Nanobody substitutions against a Pseudomonas DUF2158 domain-containing protein

Target sequence: MRNILKGDVVRLKSGGPLMTVGNLKEQRAILGFAASTFVLCQWFENEHIMEKWFDAAVLQPAGRDAKEKIRL

Starting nanobody binder, numbered sequentially: DVQLVESGGGLVQAGGSLRVSCAASGRAFLLVAMGWFRQAPGKEREFVAAIRLLVGSTYYADSVKGRFTISRDSAKNTVYLQMNSLKPEDTAVYYCAAKDTFRARGIGKEEYYDYWGQGTQVTVSS

A model of the two together, with the target as the first chain:
């Protein structure tokens, strides 16, 4: 997974709407679950603001900023 | 996987104050909204207050506005309801509720929330 930063534009790897990253948090490994990064994503559905935490592993870079995240 | 546990209920005289707490556990880190509902005997459960956890925006029923304050402690996955100037009409079981997806429309509606606590009794004597 490439670095995801607050303000980035992402989408689910399966498709769906473009989403803005509003926050990030690390969830440490516990009780048989691996450590992971969770990303608070924000988007609109029919003029309704939506907000949900996603595992970073299901997200891909998108939008204009995605090209800058691919550089070495 | 989220569990909500309310605490802090009790008996208080009219005009008094009480603070109830809701501790979220399990996968509580995924929550984006939390709120309070109450149910008096023989009445339907009604909205009291809600908070959007990231930005701290608050929402109140008209009947409690100016008297009740909802707040959060994100370090502990806990929300609080500070109840001041209590009236006998505030007597009810107070339920904590939570959601892992934010939608501004509907935050005051019971069906918006997926996670619920068992409730804590607040009794205001006259």
């Amino acid at each position: 997974m490439r670095n995801i930063l607050k303000g980035d534009v992402v989408r689910l790897k399966s498709g769906g709407p473009l989403m803005t990253v509003g926050n990030l948090k690390e969830q440490r490994a516990i009780l048989g679950f691996a450590a992971s990064t969770f990303v608070l994503c924000q988007w609109f559905e029919n003029e309704h603001i939506m907000e949900k935490w996603f595992d970073a592993a299901v997200l891909q870079p998108a939008g204009r900023d995605a090209k800058e995240k691919i550089r070495l | 996987d989220v569990q909500l546990v309310e605490s802090g209920g009790g008996l208080v005289q009219a005009g008094g104050s009480l603070r109830v707490s809701c501790a979220a556990s399990g996968r509580a880190f995924l929550l984006v909204a939390m709120g309070w509902f109450r149910q008096a005997p023989g009445k339907e459960r009604e909205f009291v207050a809600a908070i959007r956890l990231l930005v701290g925006s608050t929402y109140y029923a008209d009947s409690v506005k100016g008297r009740f304050t909802i707040s959060r402690d994100s370090a502990k996955n806990t929300v609080y309801l500070q109840m001041n100037s209590l009236k006998p009409e505030d007597t009810a079981v107070y339920y904590c509720a939570a959601k892992d997806t934010f939608r501004a429309r509907g935050i005051g509606k019971e069906e918006y929330y997926d996670y619920w606590g068992q409730g804590t009794q607040v009794t205001v004597s006259s």

All structures and effects on binding described here are computed predictions, not measurements.

1. Binder F102, in CDR3, rests against target I49 and E51 and pairs backbones with E51. Does F102->R send predicted binding up, down, or leave it flat? Result: Down, so the starting design remains the baseline. The mutant has no reliable placement on the target. Flexible, charged arginine is probably a poor substitute for a flat ring against this strand.

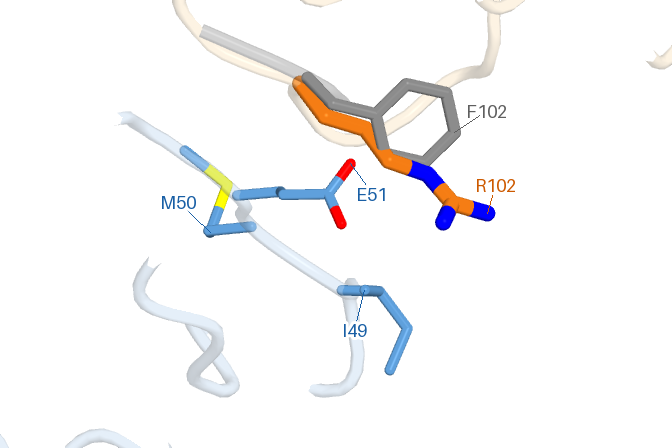
F102->R beside target I49, M50 and E51, with the old side chain gray, the new one orange and target residues blue. Dashes in these pictures mark polar contacts in a single prediction; the text counts only contacts that most of the models share.

2. Binder D100, in CDR3, forms a salt bridge with target K52. Does D100->G help or harm predicted binding? Result: It harms, and the baseline stands. No convincing complex emerges. Glycine removes the charge but also frees the backbone, so a loosened CDR3 may be to blame.

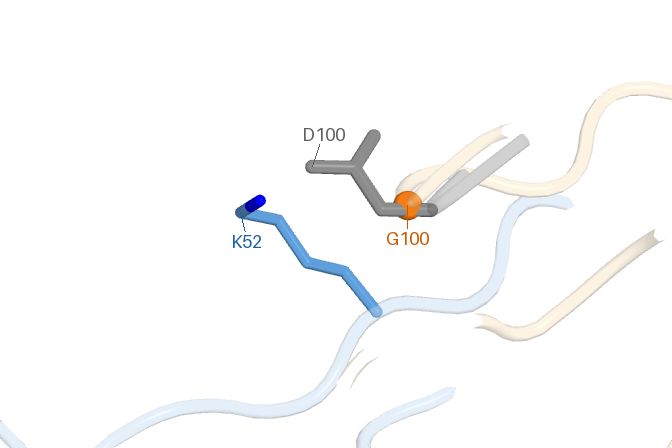
D100->G beside target K52.

3. Binder V32, in CDR1, grazes target L40, E51 and W53, while binder R105, in CDR3, lies against target H48. Would V32->P/R105->N be expected to mature affinity? Result: Yes, and this mutant becomes the baseline. P32 sits against E51 and N105 keeps the H48 contact. Binder A104 gains a backbone hydrogen bond with target I49, while binder D100 loses its salt bridge. Proline may steady CDR1, though this mutant cannot separate the two substitutions.

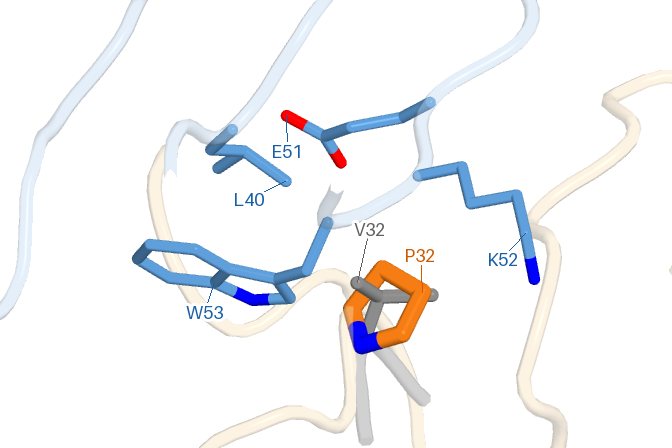
V32->P beside target L40, E51, K52 and W53.

4. Binder T101, in CDR3, hydrogen-bonds to target K52. Does T101->I leave modelled binding better or worse than the baseline? Result: Far worse, and it is dropped. The binder's position becomes uncertain. Isoleucine replaces a hydroxyl with greasy bulk, which may fit badly beside the charged lysine.

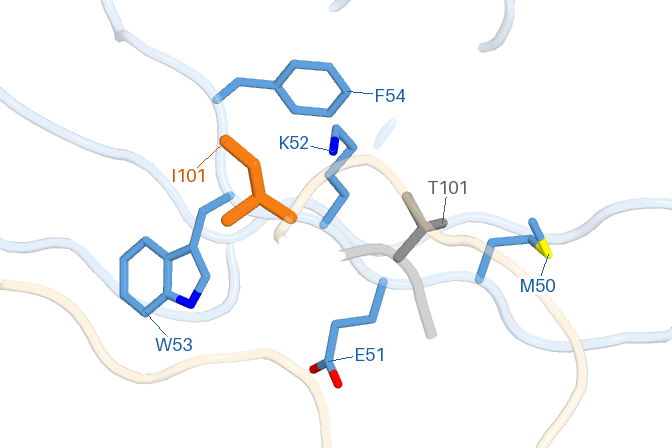
T101->I laid onto the baseline's pose, with target M50, E51, K52, W53 and F54.

5. In CDR1, binder L30 leans on target F38 and W53, and binder P32 on target E51. With L30->Y/P32->Y, is predicted binding up, down, or flat? Result: Sharply down, so neither is kept. No dependable binding arrangement is found. Two large rings may crowd the interface, or the loop may miss proline's stiffness, but neither substitution can be blamed alone.

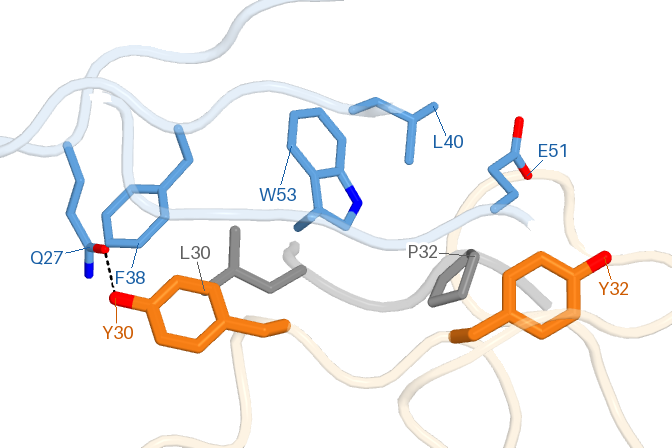
L30->Y/P32->Y beside target Q27, F38, L40, E51 and W53.

6. Binder L54, in CDR2, lies against target G22, N23 and L40. Does L54->S help or harm computed binding? Result: It helps, and S54 joins the baseline. Serine trades that packing for a hydrogen bond to target E51, while binder T101 loses its bond to target K52. A hydroxyl probably suits the nearby carboxylate, and the T101 bond appears dispensable.

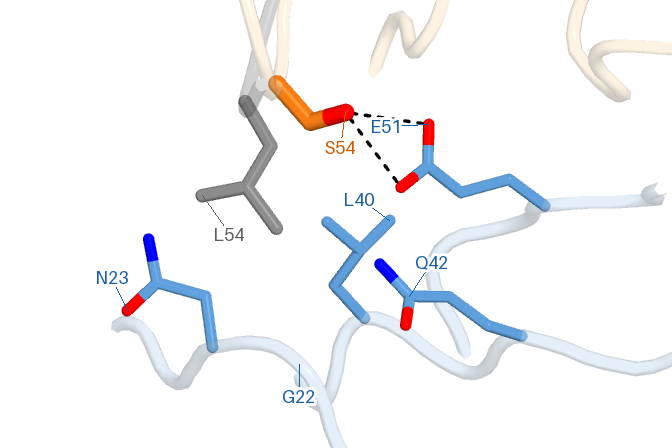
L54->S beside target G22, N23, L40, Q42 and E51.

7. Binder F29, in CDR1, contacts target Q27 and F38, and its backbone hydrogen-bonds to target K25. Binder R52, in CDR2, forms a salt bridge with target E51. Is F29->Y/R52->G predicted to mature affinity? Result: No, predicted affinity erodes severely, and the baseline holds. The mutant cannot be placed with confidence. Losing the charge pair is a plausible cause, although the added tyrosine hydroxyl may contribute.

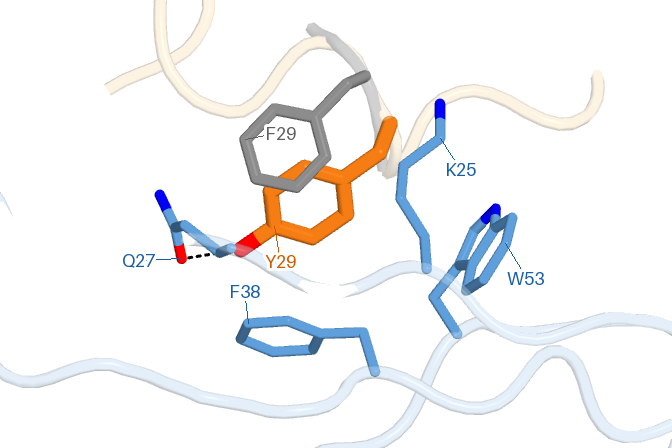
F29->Y beside target K25, Q27, F38 and W53.

8. Binder S54 hydrogen-bonds to target E51. Does S54->F leave predicted binding better or worse than the baseline? Result: Neither; it looks about equal, and serine stays. The ring covers target G22, N23 and L40, and binder T101 regains its bond to target K52. These gains may offset the lost serine bond. The contacts do not explain why leucine, touching the same residues, fares less well.

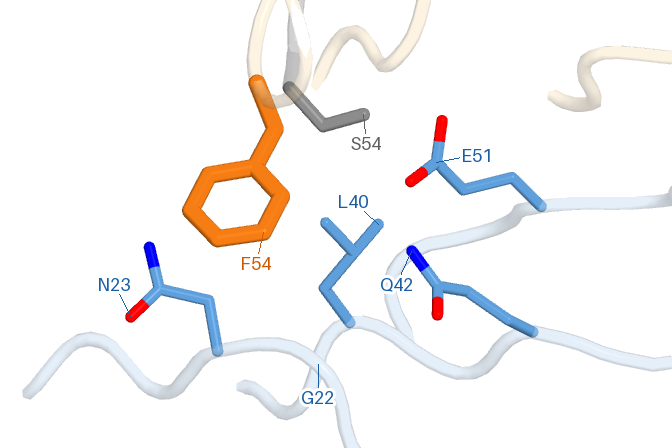
S54->F beside target G22, N23, L40, Q42 and E51.

9. Binder D100 now only brushes target E51 and K52. Is computed binding up, down, or flat with D100->E? Result: Flat, so aspartate remains. The longer glutamate reaches K52 and forms a salt bridge. The attraction may be cancelled by the cost of shedding water and immobilizing two flexible side chains.

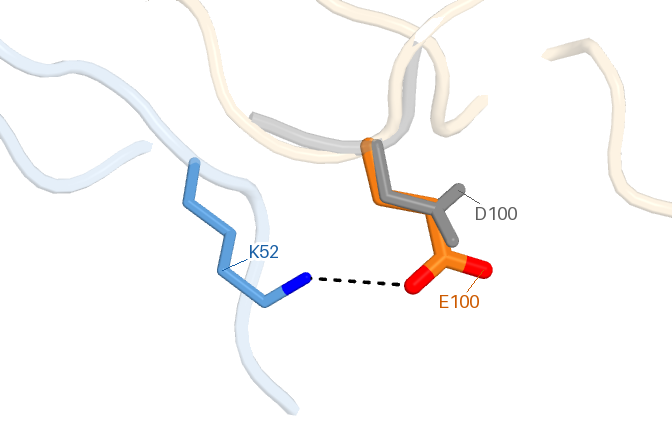
D100->E beside target K52.

10. Binder A104, in CDR3, touches target I49 and shares a backbone hydrogen bond with it. Does A104->S help or harm modelled binding? Result: It helps, and S104 is carried forward. Serine keeps both contacts and adds a side-chain hydrogen bond to the I49 backbone. This probably fastens CDR3 more securely to the target strand with little extra bulk.

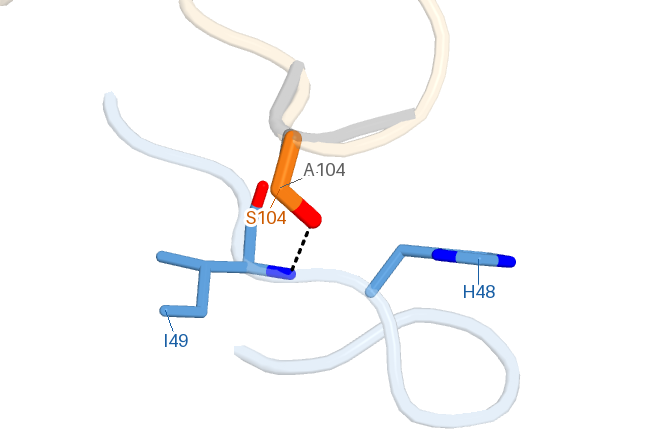
A104->S beside target H48 and I49.

11. Binder P32 now makes only glancing contact with target E51 and W53. Would the reversion P32->V be expected to mature affinity? Result: No, predicted affinity erodes, and proline stays. Valine skims target L40, E51, K52 and W53. Binder D100 and T101 regain their bonds to K52, but binder L30 loses its packing against W53. Proline's value may therefore lie in shaping CDR1 so that L30 reaches the tryptophan.

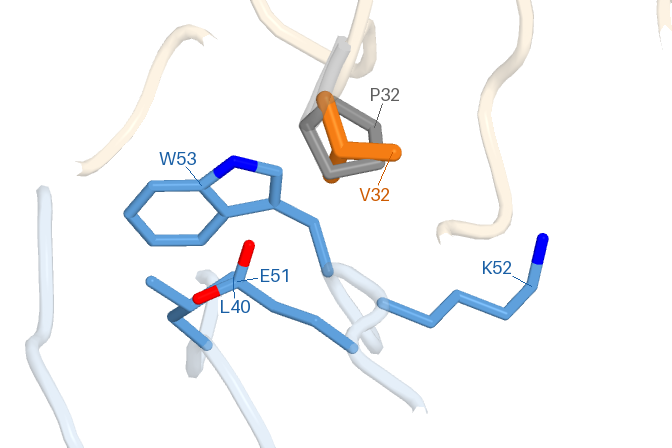
P32->V beside target L40, E51, K52 and W53.

12. In CDR3, binder R103 rests on target M50, and binder N105 on target H48. Does R103->Y/N105->S leave computed binding better or worse than the baseline? Result: Far worse, and both are discarded. Y103 touches H48 and M50, and S105 still meets H48. Binder T101 gains packing against target K52, while binder S104 loses its packing against target I49. The loop may sit less snugly, through either substitution or both.

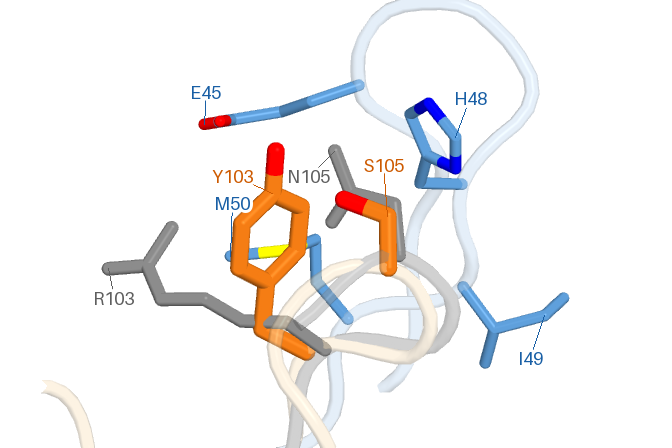
R103->Y/N105->S beside target E45, H48, I49 and M50.

13. Binder L30 nestles against target F38 and W53. With L30->Q, is predicted binding up, down, or flat? Result: Down, so leucine is retained. Glutamine keeps only the W53 contact, and binder F29 loses its backbone bond to target K25. A polar amide probably suits this aromatic patch less well, letting CDR1 shift.

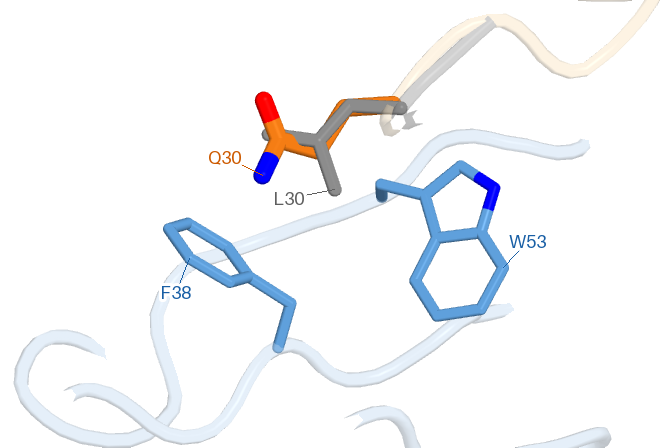
L30->Q beside target F38 and W53.

14. Binder F102 lies against target E51, with their backbones hydrogen-bonded. Does F102->T help or harm predicted binding? Result: It harms greatly, and the baseline is unchanged. No trustworthy complex is obtained. Threonine, like arginine, could in principle make the same backbone bond, which suggests that the ring helps hold this segment in place.

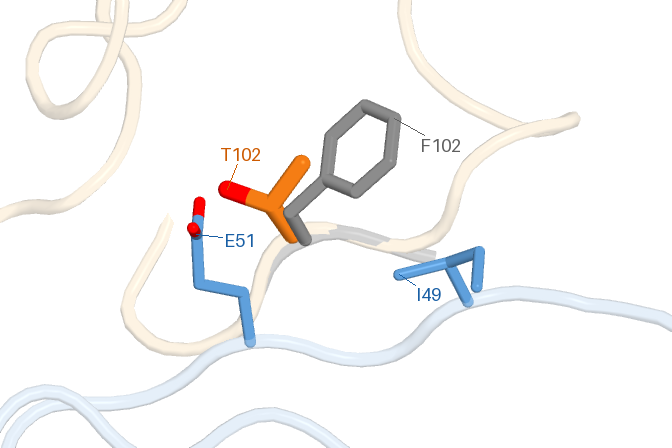
F102->T beside target I49 and E51.

15. Binder R52 pairs its positive charge with target E51. Would R52->L count as affinity-maturing in the predictions? Result: No, modelled affinity erodes steeply, and arginine stays. Leucine scarcely reaches E51. Being shorter and uncharged, it cannot replace the salt bridge, which appears to be a main anchor.

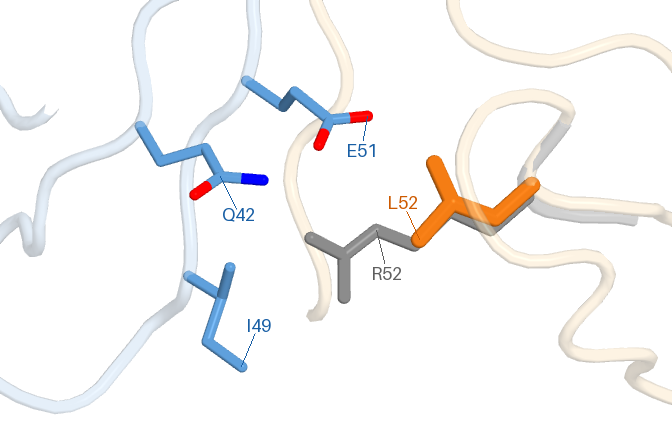
R52->L beside target Q42, I49 and E51.

16. Binder L31, in CDR1, lightly touches target W53, while binder R103 lies on target M50. Does L31->I/R103->L leave predicted binding better or worse than the baseline? Result: Worse, so neither is adopted. Both new residues keep the old contacts, and binder D100 and T101 gain bonds to target K52. The contacts do not explain the decline, and neither substitution is tested alone.

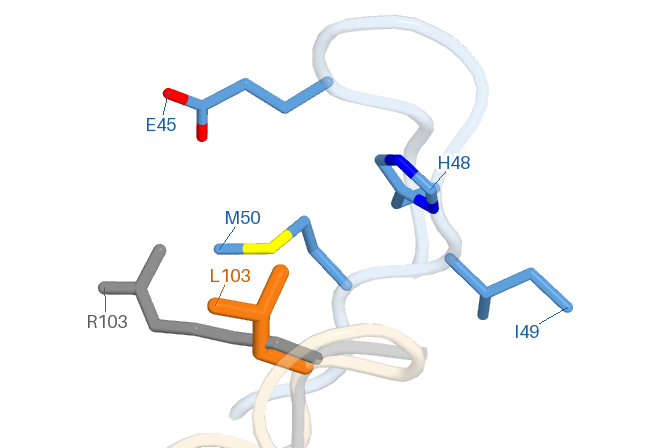
R103->L beside target E45, H48, I49 and M50.

The best design overall carries V32->P/L54->S/A104->S/R105->N. It is predicted to bind far better than the starting nanobody, with moderate confidence in the modelled interface.

Final sequence: DVQLVESGGGLVQAGGSLRVSCAASGRAFLLPAMGWFRQAPGKEREFVAAIRLSVGSTYYADSVKGRFTISRDSAKNTVYLQMNSLKPEDTAVYYCAAKDTFRSNGIGKEEYYDYWGQGTQVTVSS

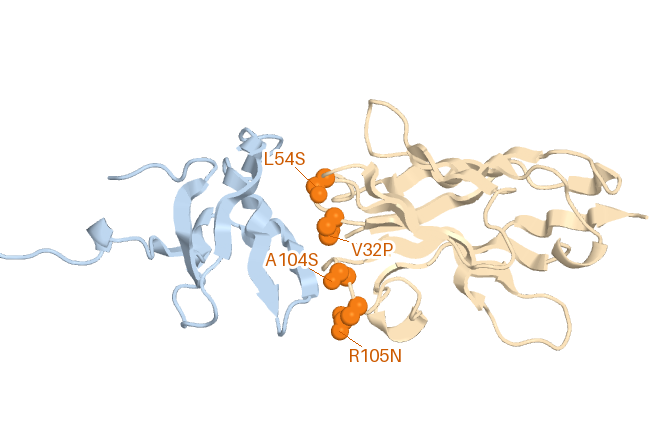
The whole final complex, with the target pale blue, the binder pale orange and side chains that differ from the start as orange spheres.

The predictions favor a binder that lays CDR3 along target H48 to E51 and offers E51 polar partners. In the binder's CDR3, that means an aromatic F102 and a small hydrogen-bonding S104. Binder R103 and N105 cover target M50 and H48, though their separate contributions are unresolved. In CDR2, positively charged R52 and the S54 hydroxyl engage target E51, with phenylalanine an about equal alternative at 54. In CDR1, hydrophobic F29 and L30 cover the patch around target F38 and W53, and proline is preferred to valine at 32.

The predictions disfavor removing the binder's charge at 52 or its ring at 102, and placing glutamine at 30, glycine at 100 or isoleucine at 101. They also give little reason to pursue bonds to target K52, since no mutant that gains them improves on its baseline.